# A nanobody against a glyoxalase-family protein

The surface covered by this nanobody consisted of β-strands and neighbouring loops, with aromatic side chains alongside polar and charged groups. It belonged to a glyoxalase/bleomycin resistance/extradiol dioxygenase family protein from Desulfobacterales. All structures here were modelled, and every verdict on binding is a prediction from those models, not a measurement.

Target sequence: MKINSLYPVIGTKNIESSRAFYAEHFDMETTFDSDWYASMKTKGDSGFELAFLDYTHPSVPVAFQVEGKGVLINIEVADVDQVYDRLGNKGVEMVLDIRSEEWGQRHFIIQDPNGILVDVIQNIEASGEYAAQYQ

Starting nanobody: QVQLVEYGGGSVQAGGYLRLSCVASGSSSPPFYMGWYRQAPGKERELVASIILSWLTDYADSVKGRFTISRDNAKNTVYLQMNSLKPEDTAVYYCAAQASSRTPERYWGQGTQVTVSS

Folding the sequences together gives this model.
Amino acid sequence: MKINSLYPVIGTKNIESSRAFYAEHFDMETTFDSDWYASMKTKGDSGFELAFLDYTHPSVPVAFQVEGKGVLINIEVADVDQVYDRLGNKGVEMVLDIRSEEWGQRHFIIQDPNGILVDVIQNIEASGEYAAQYQ
Amino acid sequence: QVQLVEYGGGSVQAGGYLRLSCVASGSSSPPFYMGWYRQAPGKERELVASIILSWLTDYADSVKGRFTISRDNAKNTVYLQMNSLKPEDTAVYYCAAQASSRTPERYWGQGTQVTVSS
């Protein structure tokens, strides 16, 4: 089996604000836009995709007309401090302030318009006993 | 590169029905998005019905309950079943497609005339 694409479609009532959040703060490209569905990808060679669907739309099977929950979005970047400063200057509120973790991540956490946590991560060298575990 | 050709336009009396088809060529897989648009003289082109990912269908309020979009992926064809036609449905109907969720480029057919007389 060959998988040609894999991306989440997150149920939300906030299509445009979700699209605008990722477009503005993470420079994601909008590839499809409507009042009930939006599709986006990261720029560059990676092209990772994220999509939003109005979960109350009549075409959605009734049993699945529920808000997308229990998901976190991890965004790995080359320079997390630069992203942190940019978002802070735009007034984005931090759920977790920027810090370096012993297991090898420097990161901060924000919320998108849906209350979904977005963990913005720079992979760094692990320290302490975690460095021994990765051997 | 996707090419789209519409079929099935014509003239009918109010209350009648027509079925439009749009055949896509130049792609080995079904398009991510296909939609039917219409344009009446002196008006802007408007979305009538659309389908995303082969199953997520949407309709303009003016056609809900009367029009049905469907697709046959084996024939690379999308249909618009138009029932209970009204004079207000008179327009040139265009098929549009977006081949992939990764690229925003949209392809258009040449259009087919639908005329509904009272």

Numbering runs sequentially along each chain, without an antibody scheme. Initially, the binder's CDR1 and CDR2 loops lay mainly against target Phe32, Trp36 and Tyr37, while CDR3 reached target Thr31, Lys41 and Glu49. Each trial edited the running best, beginning with this design.

## Trial 1: Thr57 to Arg

Changing binder Thr57 to Arg in CDR2 left computed binding about level, and the starting design remained the running best. Threonine had only grazed target Trp36, His57 and Ser59. Arginine hydrogen-bonded to Ser59 through the backbone, an interaction that needs no particular side chain.

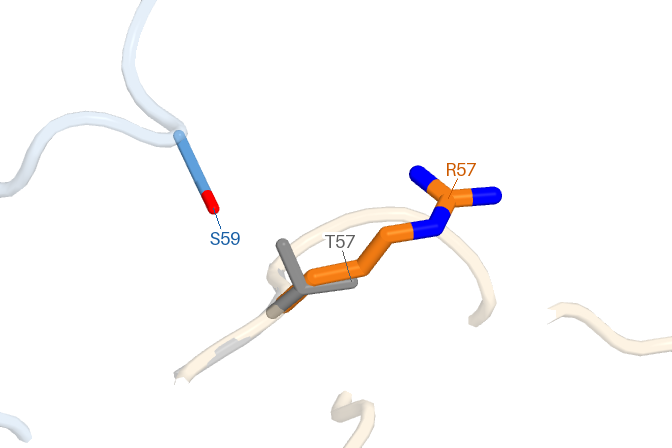
Binder Thr57 to Arg near target Ser59, with the old side chain gray, the new one orange and target residues blue. Dashes in these pictures mark polar contacts in a single prediction; the text follows the consensus of the predictions, so the two can differ.

## Trial 2: Leu56 to Ala and Arg106 to His

With binder Leu56 changed to Ala and Arg106 to His, computed binding fell sharply, and no reliable pose emerged. Leu56 had nestled against target Trp36, Tyr37 and Leu53, whereas Arg106 in CDR3 only brushed target Phe32. Lost hydrophobic packing was a plausible cause, although neither edit was tested alone.

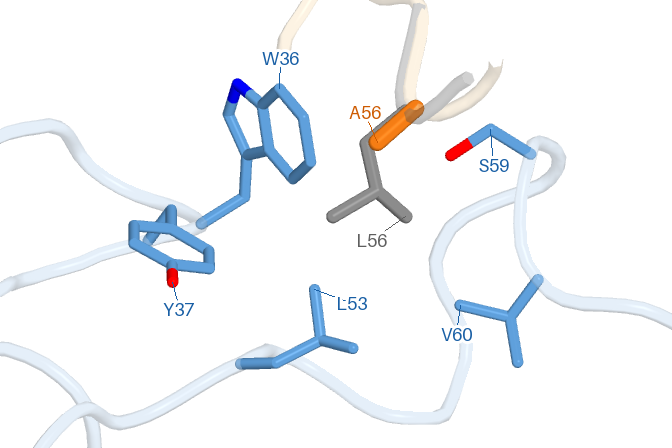
Binder Leu56 to Ala, overlaid on the earlier pose, near target Trp36, Tyr37 and Leu53.

## Trial 3: Asp58 to His and Arg102 to Lys

Binder Asp58 to His, together with Arg102 to Lys, outperformed the starting design in silico and became the running best. His58 in CDR2 kept the packing on target Trp36 and His57 and the hydrogen bond to His57, but lost the bond to Trp36. Lys102 in CDR3 preserved the salt bridge to target Glu49 and hydrogen bonds to Lys41 and Gly47, giving up packing on Gly47.

Nearby, binder Trp55 gained contact with target Val60 and binder Leu56 with target His57, while binder Ile52 left target Trp36. CDR2 may have settled more favourably, but neither edit could be credited separately.

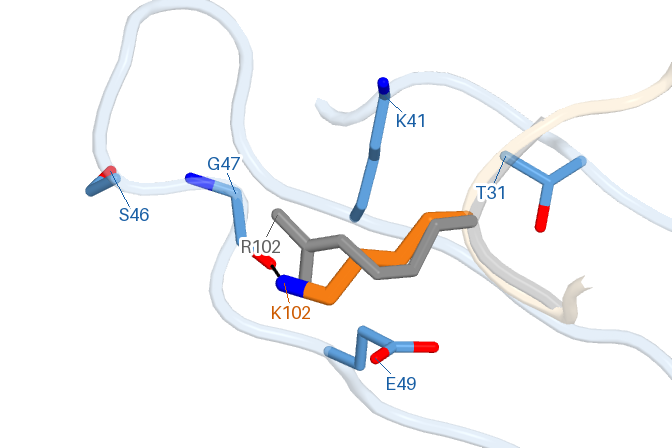
Binder Arg102 to Lys near target Lys41, Gly47 and Glu49.

## Trial 4: Ile52 to His

Binder Ile52 to His, in CDR2, underperformed the running best by a wide margin in silico. Histidine retained isoleucine's contacts with target Phe32 and Tyr37 and added Trp36, but the target's Val60, His57 and Gly47 each lost an interaction elsewhere. A polar ring probably fitted poorly among these aromatics and displaced its neighbours.

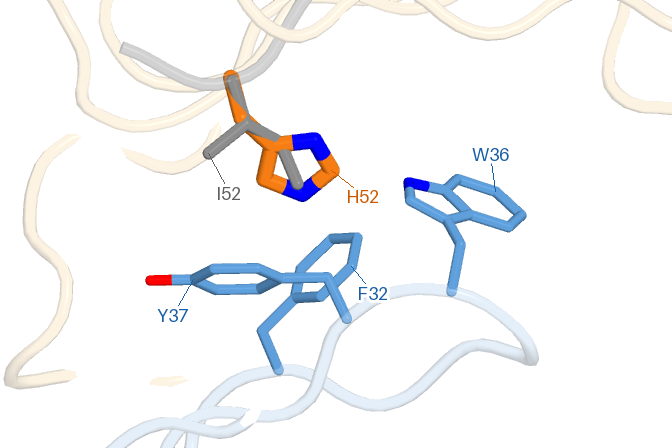
Binder Ile52 to His near target Phe32, Trp36 and Tyr37.

## Trial 5: Leu56 to Phe

Computed binding went down when binder Leu56 became Phe. The ring kept target Trp36, Leu53 and His57 but lost Tyr37, while binder framework residue Leu47 reached Trp36. The site may have been ill suited to a broad, rigid side chain.

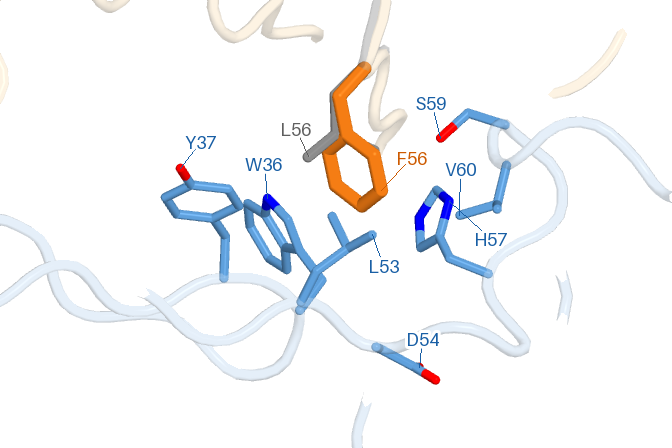
Binder Leu56 to Phe near target Trp36, Tyr37, Leu53 and His57.

## Trial 6: Lys102 to His

Binder Lys102 to His made little difference in silico and was not retained. A hydrogen bond replaced the salt bridge to target Glu49, and packing on Lys41 and Gly47 replaced the bond to Gly47. The backbone bond to Lys41 persisted. A full positive charge therefore seemed dispensable.

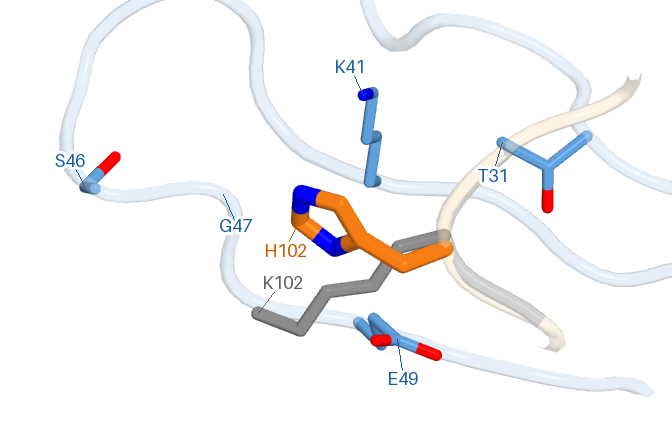
Binder Lys102 to His near target Lys41, Gly47 and Glu49.

## Trial 7: Thr57 to Asn

Replacing binder Thr57 with Asn held computed binding steady, leaving the running best in place. Like arginine, asparagine turned a glancing contact with target Ser59 into a backbone hydrogen bond, with no evident benefit.

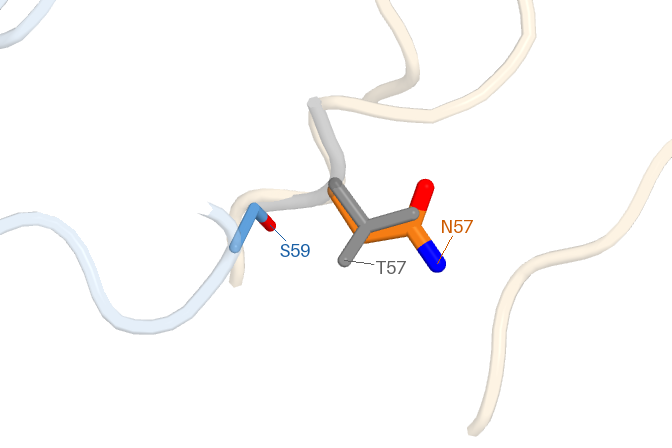
Binder Thr57 to Asn near target Ser59.

## Trial 8: Ser50 to Arg and Leu56 to Glu

The combination of binder Ser50 to Arg and Leu56 to Glu underperformed severely in silico, and the model could not place it with confidence. Ser50 in CDR2 had skimmed target Trp36, against which Leu56 packed. Burying charge beside this ring could be costly, though either edit might have been responsible.

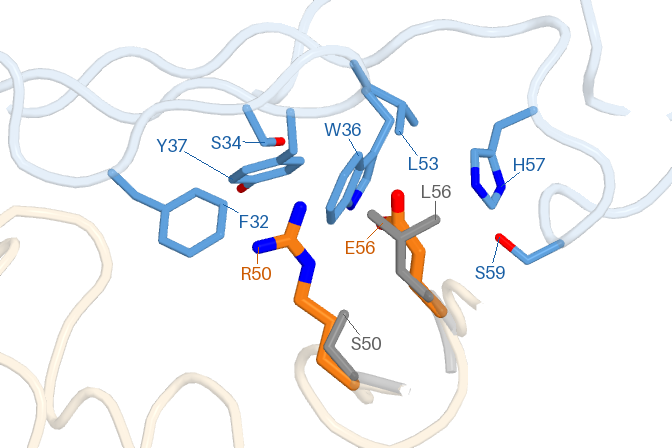
Binder Ser50 to Arg and Leu56 to Glu, overlaid on the earlier pose, near target Trp36, Tyr37 and Leu53.

## Trial 9: Ser101 to Leu

Binder Ser101 to Leu, in CDR3, sent computed binding steeply down and yielded no dependable pose. Serine had hydrogen-bonded to target Glu49 and, through the backbone, to Thr31. Leucine lacks the hydroxyl and probably crowded this polar site.

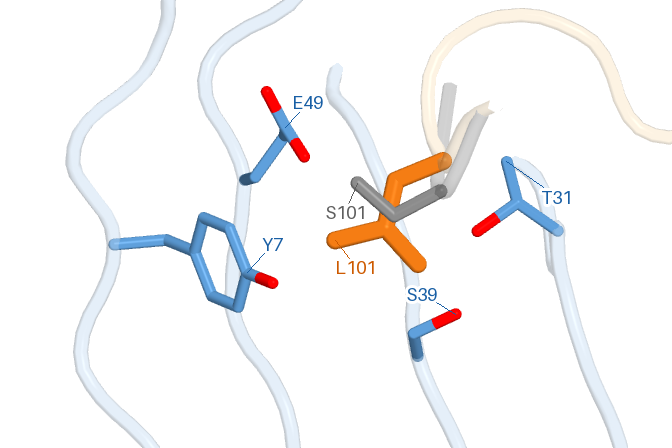
Binder Ser101 to Leu near target Tyr7, Thr31, Ser39 and Glu49.

## Trial 10: Ile52 to Thr

When binder Ile52 became Thr, the design greatly underperformed in silico, and its placement was uncertain. Threonine shares isoleucine's branching but is shorter and more polar, so it presumably covered target Phe32 and Tyr37 less well.

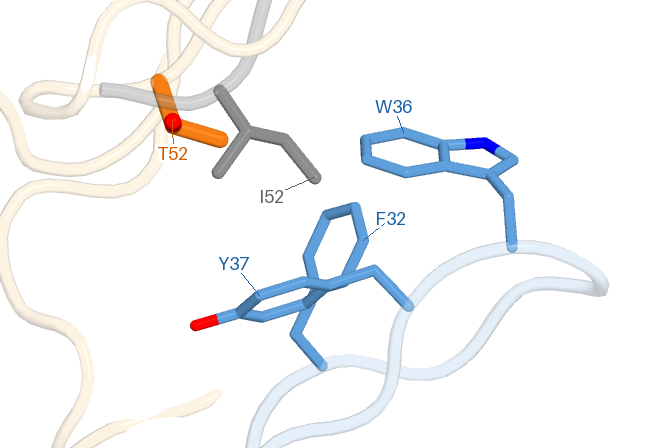
Binder Ile52 to Thr near target Phe32, Trp36 and Tyr37.

## Trial 11: Leu56 to Met

Binder Leu56 to Met roughly matched the running best in silico and was set aside. Methionine held target Trp36 and His57 but lost Tyr37 and Leu53, while binder Leu47 reached Trp36. Losing Tyr37 was thus tolerable, which suggested that phenylalanine's problem had been its shape.

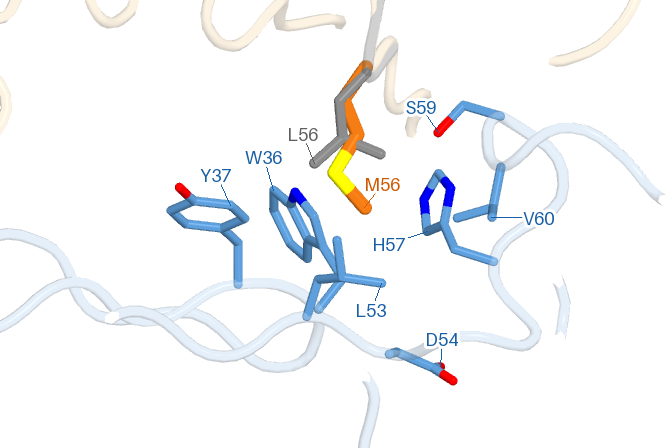
Binder Leu56 to Met near target Trp36, Tyr37, Leu53 and His57.

## Trial 12: Ile52 to Met

Computed binding went up with binder Ile52 to Met, making this the running best. Methionine packed on target Phe32 and Tyr37 as isoleucine had, while binder Leu53 gained target Tyr37 and binder Leu47 gained target Trp36. The flexible nonpolar chain may have let its neighbours seat more closely. The Leu47 contact was an unlikely explanation by itself, having also appeared in variants that did not improve.

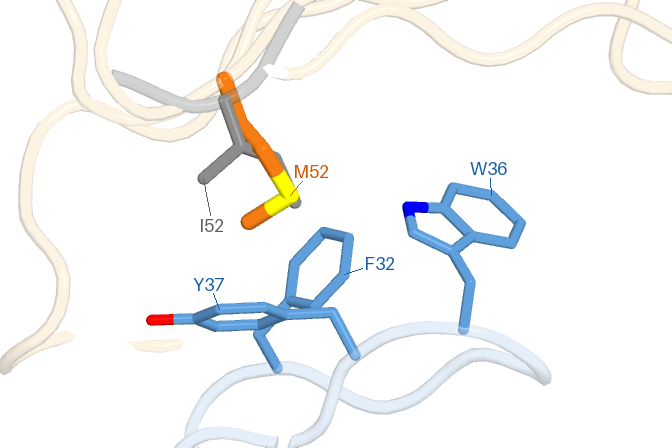
Binder Ile52 to Met near target Phe32, Trp36 and Tyr37.

## Trial 13: Ser101 to Gly

Binder Ser101 to Gly underperformed in silico. The backbone bond to target Thr31 survived, but the bond to Glu49 vanished. Since glycine cannot crowd the site, the result pointed to a useful hydroxyl, though added loop flexibility may also have mattered.

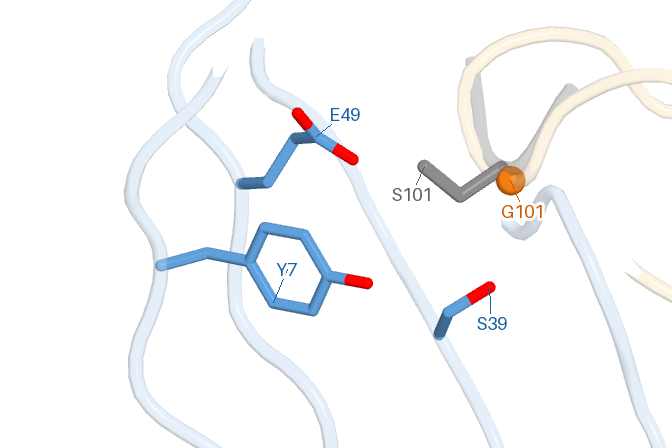
Binder Ser101 to Gly near target Tyr7, Ser39 and Glu49.

## Trial 14: Tyr33 to Asn

Changing binder Tyr33 to Asn in CDR1 lowered computed binding. Tyrosine had rested on target Phe32, which asparagine scarcely reached. Binder Phe32 also lost that ring, and binder Lys102 lost its bond to target Lys41, suggesting that Tyr33 helped position the surrounding loops.

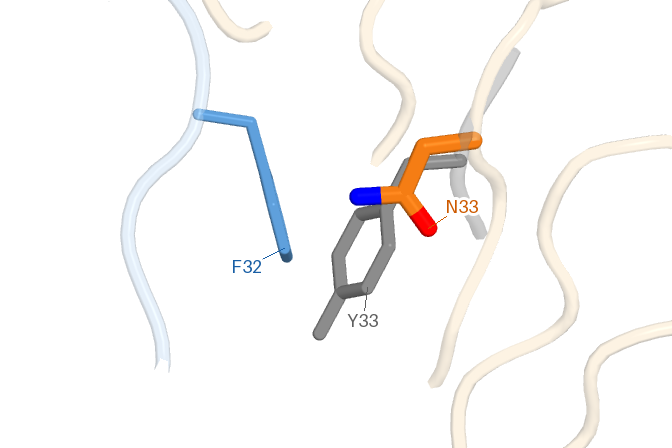
Binder Tyr33 to Asn near target Phe32.

## Trial 15: Met52 to Ile and Ser101 to Pro

Returning binder Met52 to Ile while changing Ser101 to Pro brought a large drop in computed binding. Ile52 still met target Phe32 and Tyr37, but binder Leu53 lost Tyr37. Proline kept the backbone bond to target Thr31 and touched Tyr7, but could not hydrogen-bond to Glu49. The reversion undid an earlier gain, and the missing hydroxyl probably added to the cost.

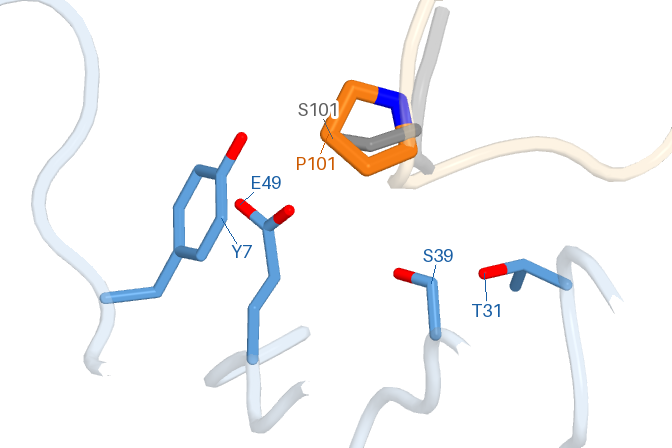
Binder Ser101 to Pro near target Tyr7, Thr31, Ser39 and Glu49.

## Trial 16: Thr57 to Ile and Ser101 to Thr

Binder Thr57 to Ile with Ser101 to Thr performed on a par with the running best in silico and was not kept. Ile57 made a backbone bond to target Ser59. Thr101 preserved serine's bonds to target Thr31 and Glu49, consistent with a preference for a small hydroxyl side chain, although binder Lys102 lost its bond to target Gly47 and its packing on Glu49.

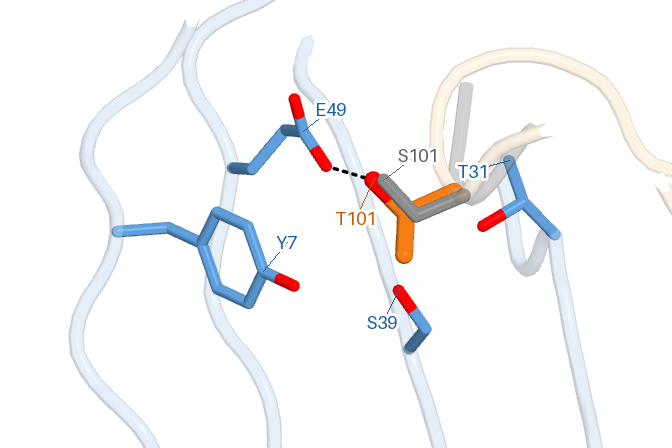
Binder Ser101 to Thr near target Tyr7, Thr31, Ser39 and Glu49.

## Trial 17: Phe32 to Val and Thr57 to Ser

Editing binder Phe32 to Val and Thr57 to Ser drove computed binding down. The CDR1 phenylalanine had packed on target Phe32 and Tyr37, whereas valine found no lasting contact. Ser57 made the backbone bond to target Ser59, binder Ser101 touched target Tyr7, and binder Trp55 lost target Val60. Given the tolerance at position 57, the missing ring was the likelier cause.

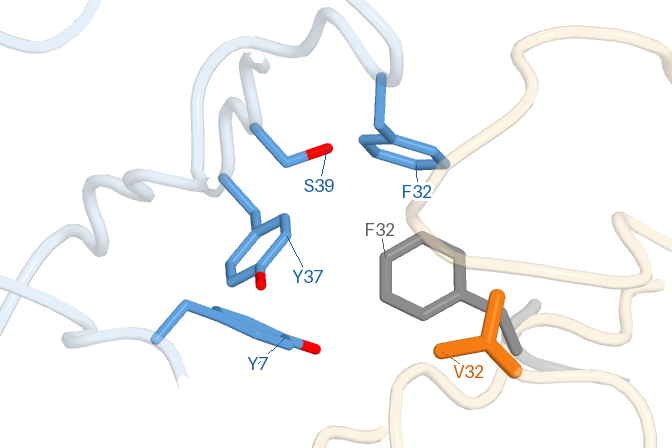
Binder Phe32 to Val near target Phe32 and Tyr37.

## What the target favoured

The best design overall came from trial 12 and carried Asp58 to His, Arg102 to Lys and Ile52 to Met. It far outperformed the starting nanobody in silico, with moderate confidence in its modelled interface.

Final nanobody: QVQLVEYGGGSVQAGGYLRLSCVASGSSSPPFYMGWYRQAPGKERELVASIMLSWLTHYADSVKGRFTISRDNAKNTVYLQMNSLKPEDTAVYYCAAQASSKTPERYWGQGTQVTVSS

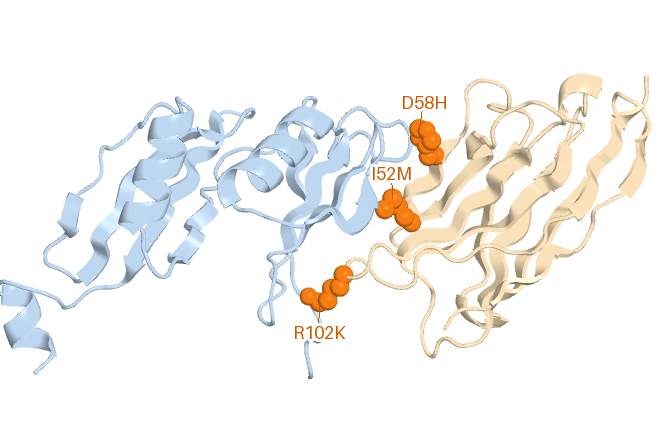
The whole final complex, with the target pale blue, the binder pale orange and side chains that differ from the start as orange spheres.

The predictions favoured nonpolar cover for target Phe32, Trp36 and Tyr37: aromatic rings at binder positions 32 and 33, methionine at 52, and leucine or methionine at 56. Binder His58 packed on target Trp36 and His57, although its benefit was seen only together with Lys102.

At the polar patch around target Thr31, Lys41 and Glu49, they favoured serine or threonine at binder position 101 and a hydrogen-bond donor such as lysine or histidine at 102. Binder position 57 accepted varied side chains without gain.

The predictions argued against polar residues at binder position 52, phenylalanine at 56, shrinking Tyr33 and removing the hydroxyl at 101. Less certainly, because the edits came in pairs, they also disfavoured shrinking binder Phe32 or Leu56 and placing charge at positions 50 and 56 beside target Trp36.